# Nanobody replacements against a secretion system sorting domain

The target is a secretion system C-terminal sorting domain-containing protein from Ignavibacteria, possibly a single domain of it.

Target sequence: MDGDLESVTSAEVSCGTNATNKRNPGIEQIEPLEYSLENNYPNPFNPSTSISYSIREMGLVTLKIFDVLGREVSVLVNEMKEPGKYSINFDASKLSSGVYIYYINAGNFTSSKKMILTK

Starting nanobody: QVQLQESGGGLVQAGGSLRLSCAASGTILSSNSMGWYRQAPGKERELVAGIFADGDTFYADSVKGRFTISRDNAKNTVYLQMNSLKPEDTAVYYCAVPPGGRPPIRGYYDYWGQGTQVTVSS

In silico complex, binder last:
Amino acid sequence: MDGDLESVTSAEVSCGTNATNKRNPGIEQIEPLEYSLENNYPNPFNPSTSISYSIREMGLVTLKIFDVLGREVSVLVNEMKEPGKYSINFDASKLSSGVYIYYINAGNFTSSKKMILTK
Amino acid sequence: QVQLQESGGGLVQAGGSLRLSCAASGTILSSNSMGWYRQAPGKERELVAGIFADGDTFYADSVKGRFTISRDNAKNTVYLQMNSLKPEDTAVYYCAVPPGGRPPIRGYYDYWGQGTQVTVSS
Repeated sequence: MDGDLESVTSAEVSCGTNATNKRNPGIEQIEPLEYSLENNYPNPFNPSTSISYSIREMGLVTLKIFDVLGREVSVLVNEMKEPGKYSINFDASKLSSGVYIYYINAGNFTSSKKMILTK
Repeated sequence: QVQLQESGGGLVQAGGSLRLSCAASGTILSSNSMGWYRQAPGKERELVAGIFADGDTFYADSVKGRFTISRDNAKNTVYLQMNSLKPEDTAVYYCAVPPGGRPPIRGYYDYWGQGTQVTVSS
């Protein structure tokens, strides 16, 4: 199903059925866009993980990967981004097992999190 | 006006324990990452441990399993519990805070404490 069965209600008889699904599917309302950096998934990972983030206002976004000694090991994003939610794959097949840090800078929003590579 | 105050250093026998504290003013530590670094005479300042704003931690290999970084949000204080101390752990220990959501890694720290001496005797 495809876009889901939008037949919201079968207007089947009488009435009691109507009452049972009074709560309409509009509950999943669009939440306001906020800046965020989410936990990567999977974590631990081997050798790939997905990093997701959200941008509230258009601007330059960088997403960088470091090891714990502060060495930059990758730059995943370095470009202007429109408001929206994003996901990007990080392939660490050439890195050693260990702790890595991902860091987003989107103007006034900055955030960093740990991820664990287990080969 | 971020200010960091380390305490808890001193002289201890090998195998012993110490707990360092880093109290902050001018910032809320629960919203920030923090790091502990150390510098022995004649050596570069090196990573000991870090804690992210979300509470995740990481450690230098040389202290993993012996040291624990933690945070007490009610006291706006970060701790370094140091167990099984060795003479090689002798150093001045510094806490540091990167501004905002920057990571607790080398190159991102703008605020450093003045340091507390830890001396581990044989």

The site combines a target loop, including V68 and G70, with strands carrying F66, I101, Y103 and T110 through K114. The nanobody reaches it mainly through CDR2 and CDR3, and numbering is sequential along each chain. All structures and binding outcomes here come from computation, not measurement. Each variant is built on and compared with the working design, the best so far.

## F52L/P103E/I105V

F52L/P103E/I105V is predicted to be strongly unfavorable for binding. In the starting binder, F52 lies against target I101 and S112 through K114, P103 against Y103 and S112, and I105 against F66 and G70. The variant shrinks two hydrophobic side chains and adds a charge beside an aromatic ring. It has no reliable pose, so its contacts are unknown.

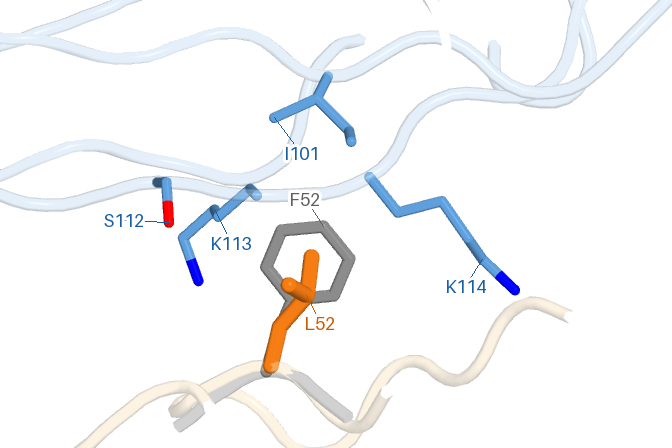
F52L laid onto the earlier pose near target I101 and S112 through K114, with the old side chain gray, the new orange and target residues blue. Only one of the repeated predictions is pictured each time, with dashes for its possible hydrogen bonds; the description keeps to bonds found in a majority of the models.

## D56N/R102A/Y108A

For D56N/R102A/Y108A, the model reports greatly impaired binding. Binder D56 normally rests on target K114, R102 on Y103, and Y108 on F66 and Y103. Two alanines plausibly leave those aromatic rings uncovered, though no dependable pose confirms this.

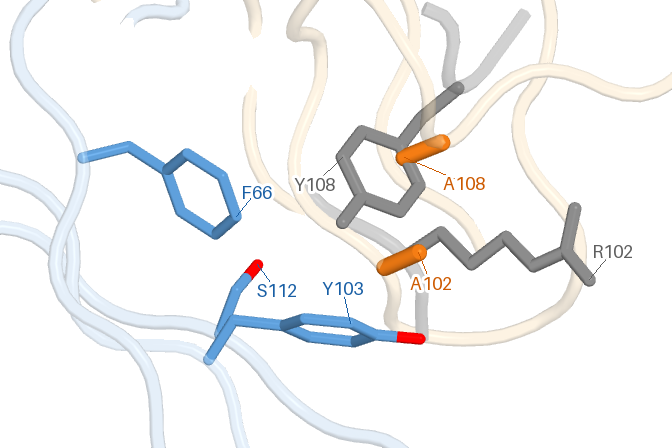
R102A and Y108A with target F66, Y103 and S112.

## F52L/F58W/Y108F

The predicted interface for F52L/F58W/Y108F is far worse than the working design's. Binder F58, in CDR2, sits on target V68 and I101, where tryptophan may be too bulky. The model cannot place the variant, and the three effects cannot be separated.

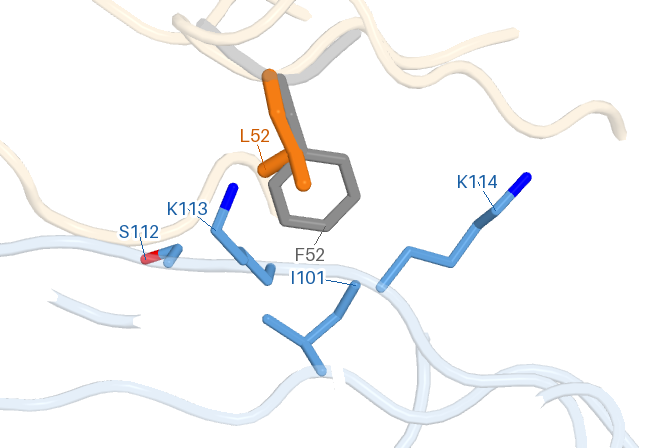
F52L with target I101, S112, K113 and K114.

## F58Y/G101M/Y108G

F58Y/G101M/Y108G gives a much looser predicted binder, with no settled pose. Binder G101, in CDR3, hydrogen-bonds through its backbone to target T110 and S112, pairing backbone to backbone with the latter. A side chain could obstruct that close approach, while glycine at binder 108 removes a whole ring.

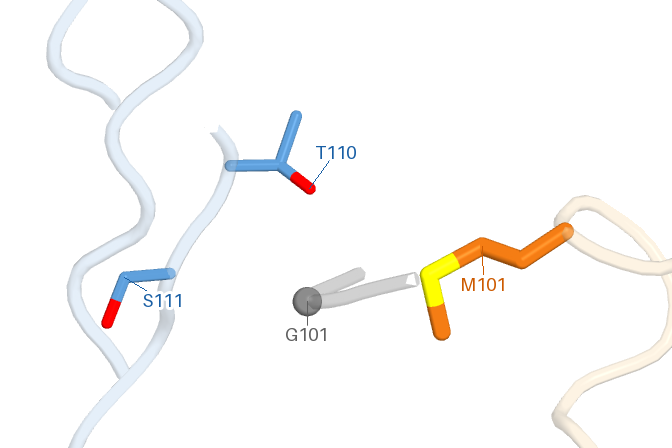
G101M laid onto the earlier pose beside target T110 and S111.

## F52L/I105F/R106P

F52L/I105F/R106P is predicted to be strongly favorable for binding and becomes the working design. Binder F105 keeps the old contacts with target F66 and G70 and adds L69 and I101, suggesting that the ring fills this hydrophobic patch better. Binder L52 gives up target I101, and P106 loses the arginine's glancing touch on the target loop. Binder R102 gains target T110, while P103 loses S112. No replacement can take sole credit, but F52L evidently does not ruin every combination.

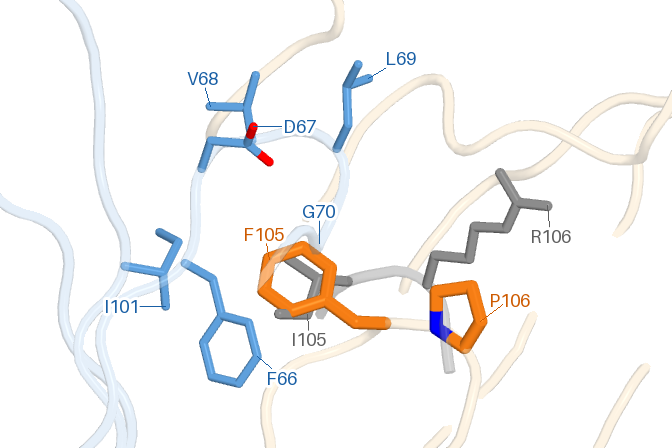
I105F and R106P with target F66 through G70 and I101.

## D54Q/R102T/P103F

Modelled binding is severely impaired by D54Q/R102T/P103F. Glutamine cannot keep binder D54's salt bridge to target K113, and the other replacements reshape two residues resting on target Y103. Without a trustworthy pose, the cause stays open.

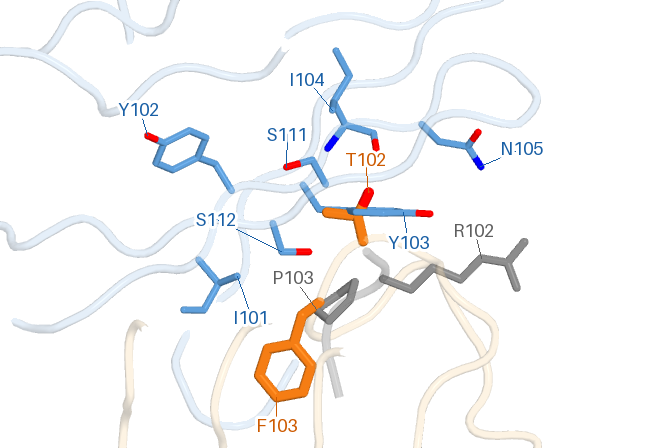
P103F and R102T laid onto the earlier pose near target I101 through N105, S111 and S112.

## A53R/P98A/Y108F

A53R/P98A/Y108F has a better predicted interface, and all three replacements are carried forward. Binder R53 hydrogen-bonds to the backbone of target T110, where alanine made no steady contact. Binder F108 still covers target F66 and Y103, so the hydroxyl appears dispensable, and position 98 stays out of contact. The new bond is a plausible contributor.

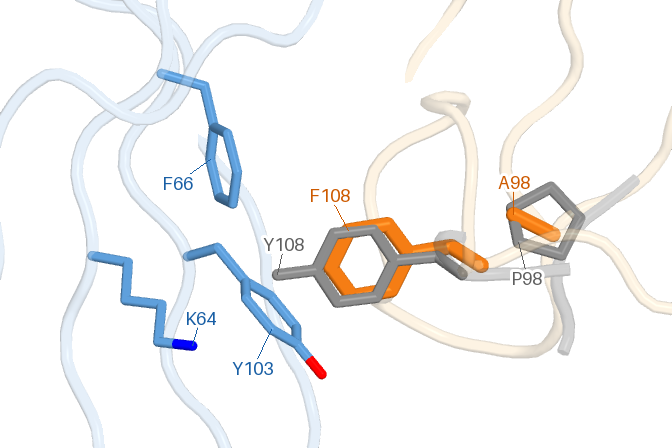
Y108F and P98A with target K64, F66 and Y103.

## D56A/T57V/R102H

With D56A/T57V/R102H, the nanobody is predicted to bind about as tightly as the working design, which stays. Binder A56 still touches target K114, and V57 keeps the bond to K114, which uses the binder's backbone and so needs no threonine. Binder H102 retains target Y103 and T110 and adds a hydrogen bond to Y103, while L52 regains I101. The extra contacts bring no clear net gain.

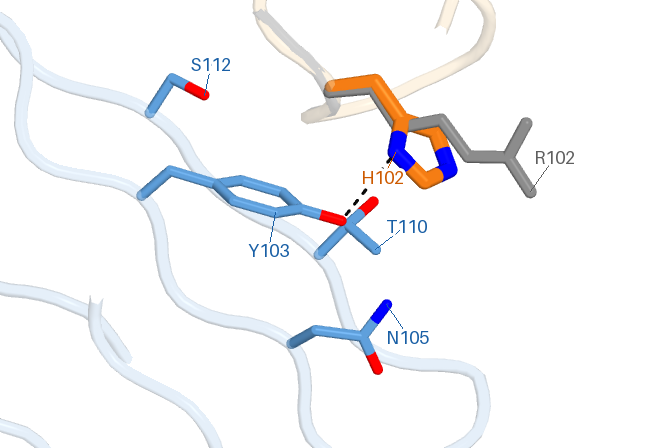
R102H with target Y103, N105, T110 and S112.

## F58W/G101L/F108Y

F58W/G101L/F108Y is computed to be highly unfavorable, and no convincing pose emerges. Binder tyrosine 108 was accommodated earlier, so suspicion falls more on crowding by W58 at target V68 and I101, or by L101 at the T110 strand.

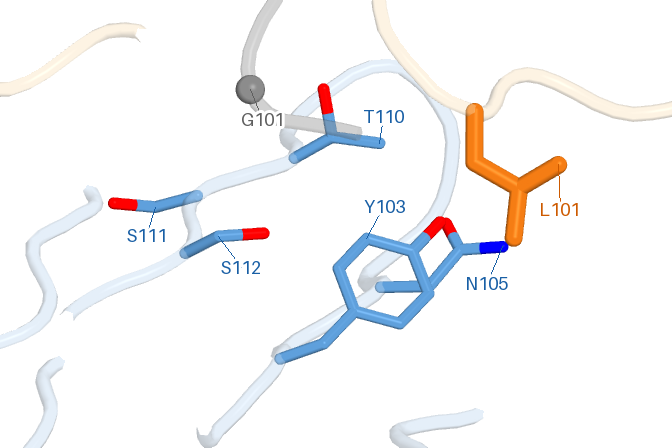
G101L laid onto the earlier pose near target Y103, N105 and T110 through S112.

## F58Y/P103A/F108I

The model returns greatly impaired binding for F58Y/P103A/F108I and cannot position it reliably. The variant brings a hydroxyl toward hydrophobic target V68 and I101, and removes two rings that lay on target Y103. Losing proline may also loosen CDR3.

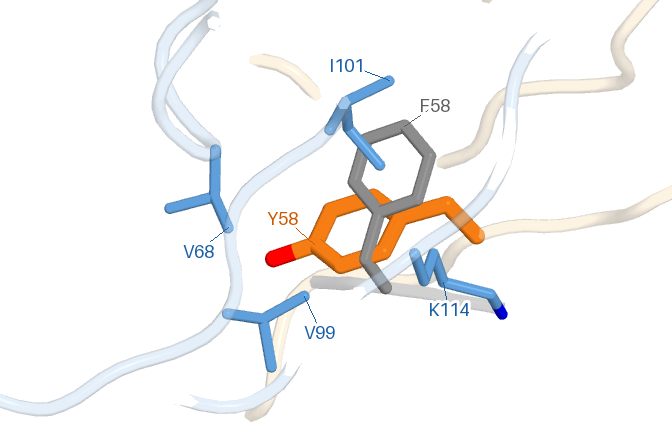
F58Y with target V68, V99, I101 and K114.

## L52Y/R53S/G101L

The interface expected for L52Y/R53S/G101L is far worse, with no firm pose. All three binder positions face the target strand from T110 to K114. Serine probably cannot reach T110 as arginine did, and the two larger side chains may hold the strand away.

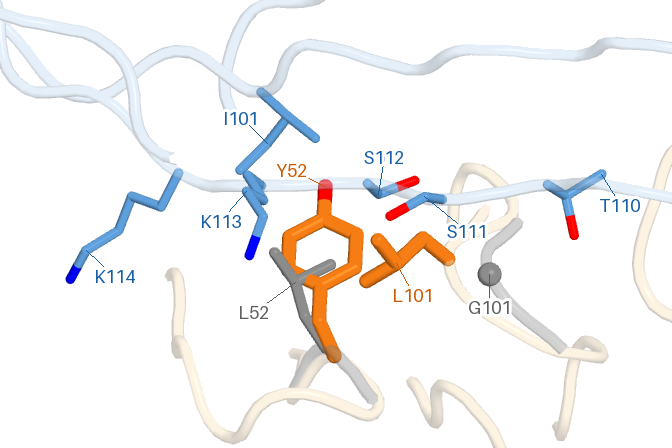
G101L and L52Y laid onto the earlier pose near target I101 and T110 through K114.

## D56E/F58V/F105Y

D56E/F58V/F105Y yields a looser predicted binder. Binder E56 gains a salt bridge to target K114, and Y105 adds contact with V68 and a hydrogen bond to the D67 backbone. However, binder V58 loses target V68, and R102 loses both Y103 and T110. The lost packing may outweigh the polar gains.

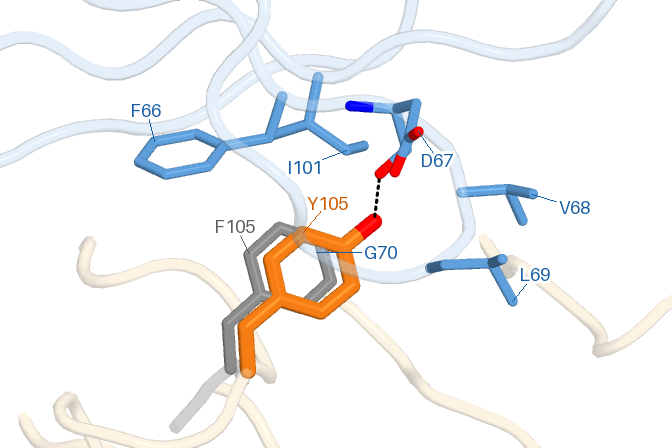
F105Y with target F66 through G70 and I101.

## S31I/M34T/Y109V

S31I/M34T/Y109V is predicted to favor binding and becomes the working design. Binder positions 31 and 34, in CDR1, and 109, in CDR3, make no steady target contact before or after. Contacts therefore do not explain the gain, although an indirect effect on loop shape is possible.

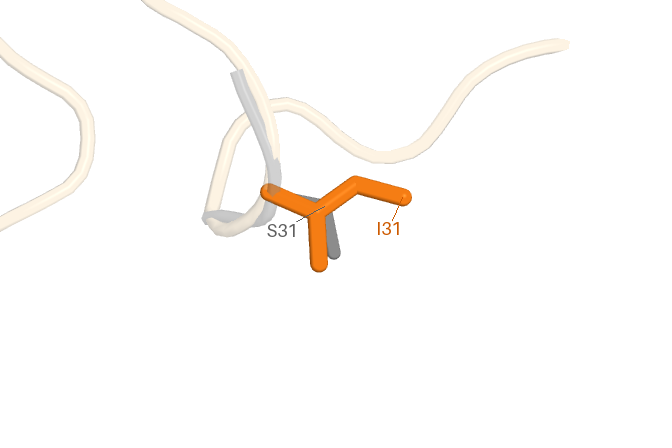
S31I, with no target residue close enough to be drawn.

## F58R/P103L/F105I

Computed binding is badly impaired by F58R/P103L/F105I, and the pose is uncertain. Binder R58 brings charge toward target V68 and I101, L103 removes the proline lying on Y103 and S112, and I105 restores a side chain that covered less of the F66 patch. Each could contribute.

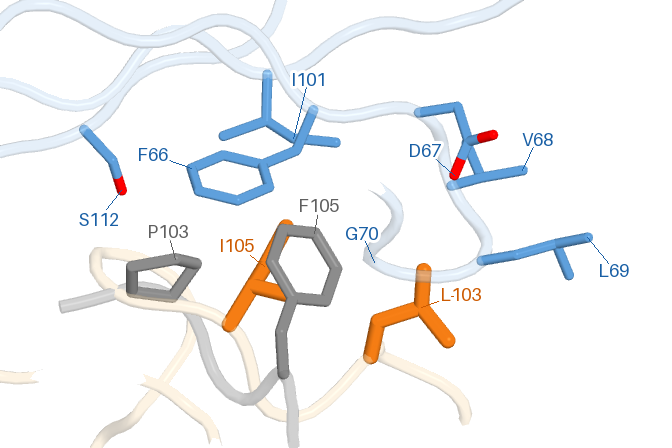
F105I and P103L with target F66 through G70, I101 and S112.

## L52F/G101D/F108Y

L52F/G101D/F108Y has a far worse predicted interface. Binder D101 touches target S111 and keeps a backbone bond to S112, but loses the T110 bond and the backbone-to-backbone pairing. Binder R53 and R102 also lose target T110, and F105 loses L69. Binder F52 trades target K113 for I101, Y108 keeps both aromatic partners, and D56 gains a salt bridge to K114. The pattern suggests that aspartate disturbs the close fit against the strand.

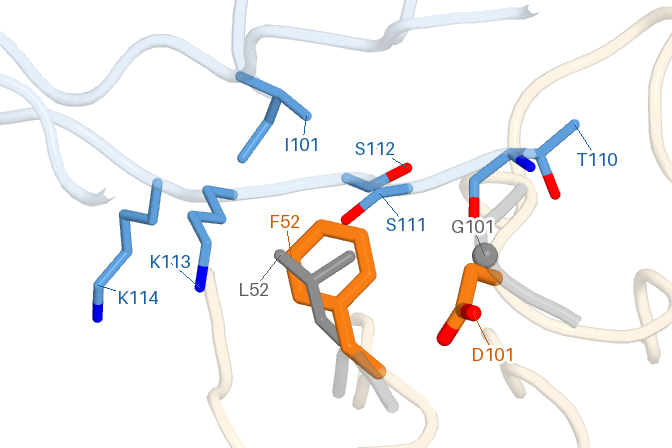
G101D and L52F with target I101 and T110 through K114.

## L52G/T57I/R102Y

L52G/T57I/R102Y makes a much looser binder in the model, without a credible pose. Glycine removes the binder side chain lying on target S112 and K113, and tyrosine may fit poorly by Y103 and T110. Binder I57 seems less suspect, since valine kept the backbone bond to target K114.

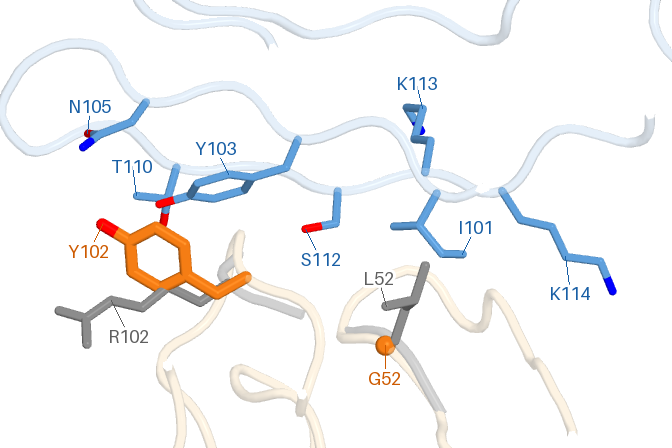
R102Y and L52G laid onto the earlier pose near target I101, Y103, N105, T110 and S112 through K114.

## L52F/D54G/R102K

L52F/D54G/R102K is predicted to be roughly neutral, so the working design stays. Binder K102 preserves packing on target Y103 and T110, and F52 again trades K113 for I101. Binder G54 loses the K113 salt bridge, perhaps offset by a new one from D56 to target K114. Tolerance of L52F here points further toward G101D in the earlier loss.

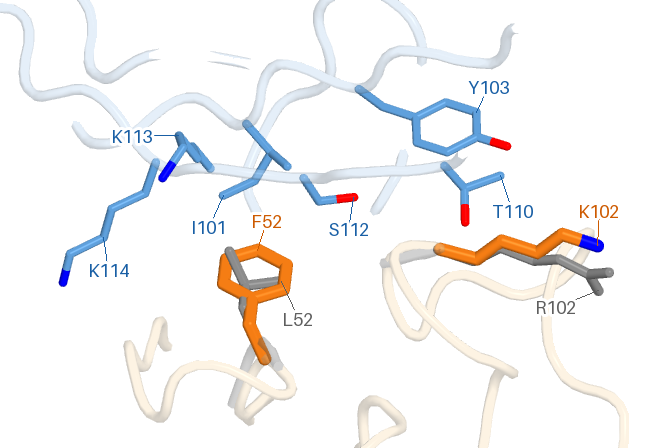
L52F and R102K with target I101, Y103, T110 and S112 through K114.

## What the predictions favor

The best design carries S31I/M34T/F52L/A53R/P98A/I105F/R106P/Y108F/Y109V. Its modelled interface is confident and far better than the starting one.

Final nanobody: QVQLQESGGGLVQAGGSLRLSCAASGTILSINSTGWYRQAPGKERELVAGILRDGDTFYADSVKGRFTISRDNAKNTVYLQMNSLKPEDTAVYYCAVAPGGRPPFPGFVDYWGQGTQVTVSS

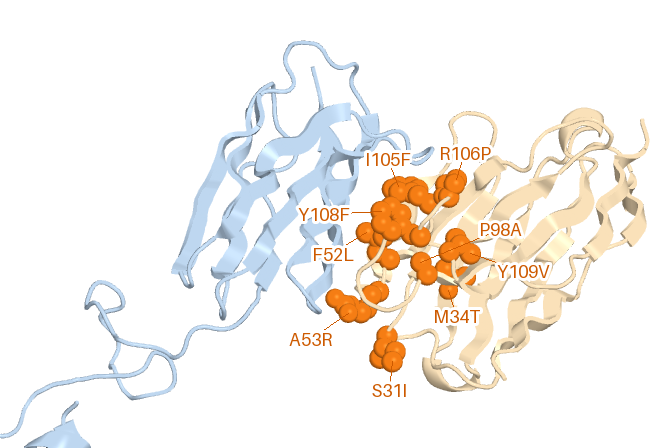
The final complex, with the target pale blue, the binder pale orange and the changed side chains as orange spheres.

The predictions favor aromatic cover for the target's hydrophobic face: binder F58 on V68 and I101, F105 on F66, L69, G70 and I101, and F108 on F66 and Y103. Binder P103 adds packing on target Y103 and S112.

Along the target strand from T110 to K114, they favor hydrogen bonds involving backbone atoms, made by binder G101, R53 and position 57. Binder 52 accepts leucine or phenylalanine, and 102 accepts arginine, lysine or histidine. An acidic residue near the target lysines suits the site, but the D54 salt bridge appears replaceable.

Avoid giving binder 101 a side chain, replacing F58 or P103, or removing the ring at 108. Every such variant is predicted to bind less well, although each carries other replacements too, so these remain inferences from combinations.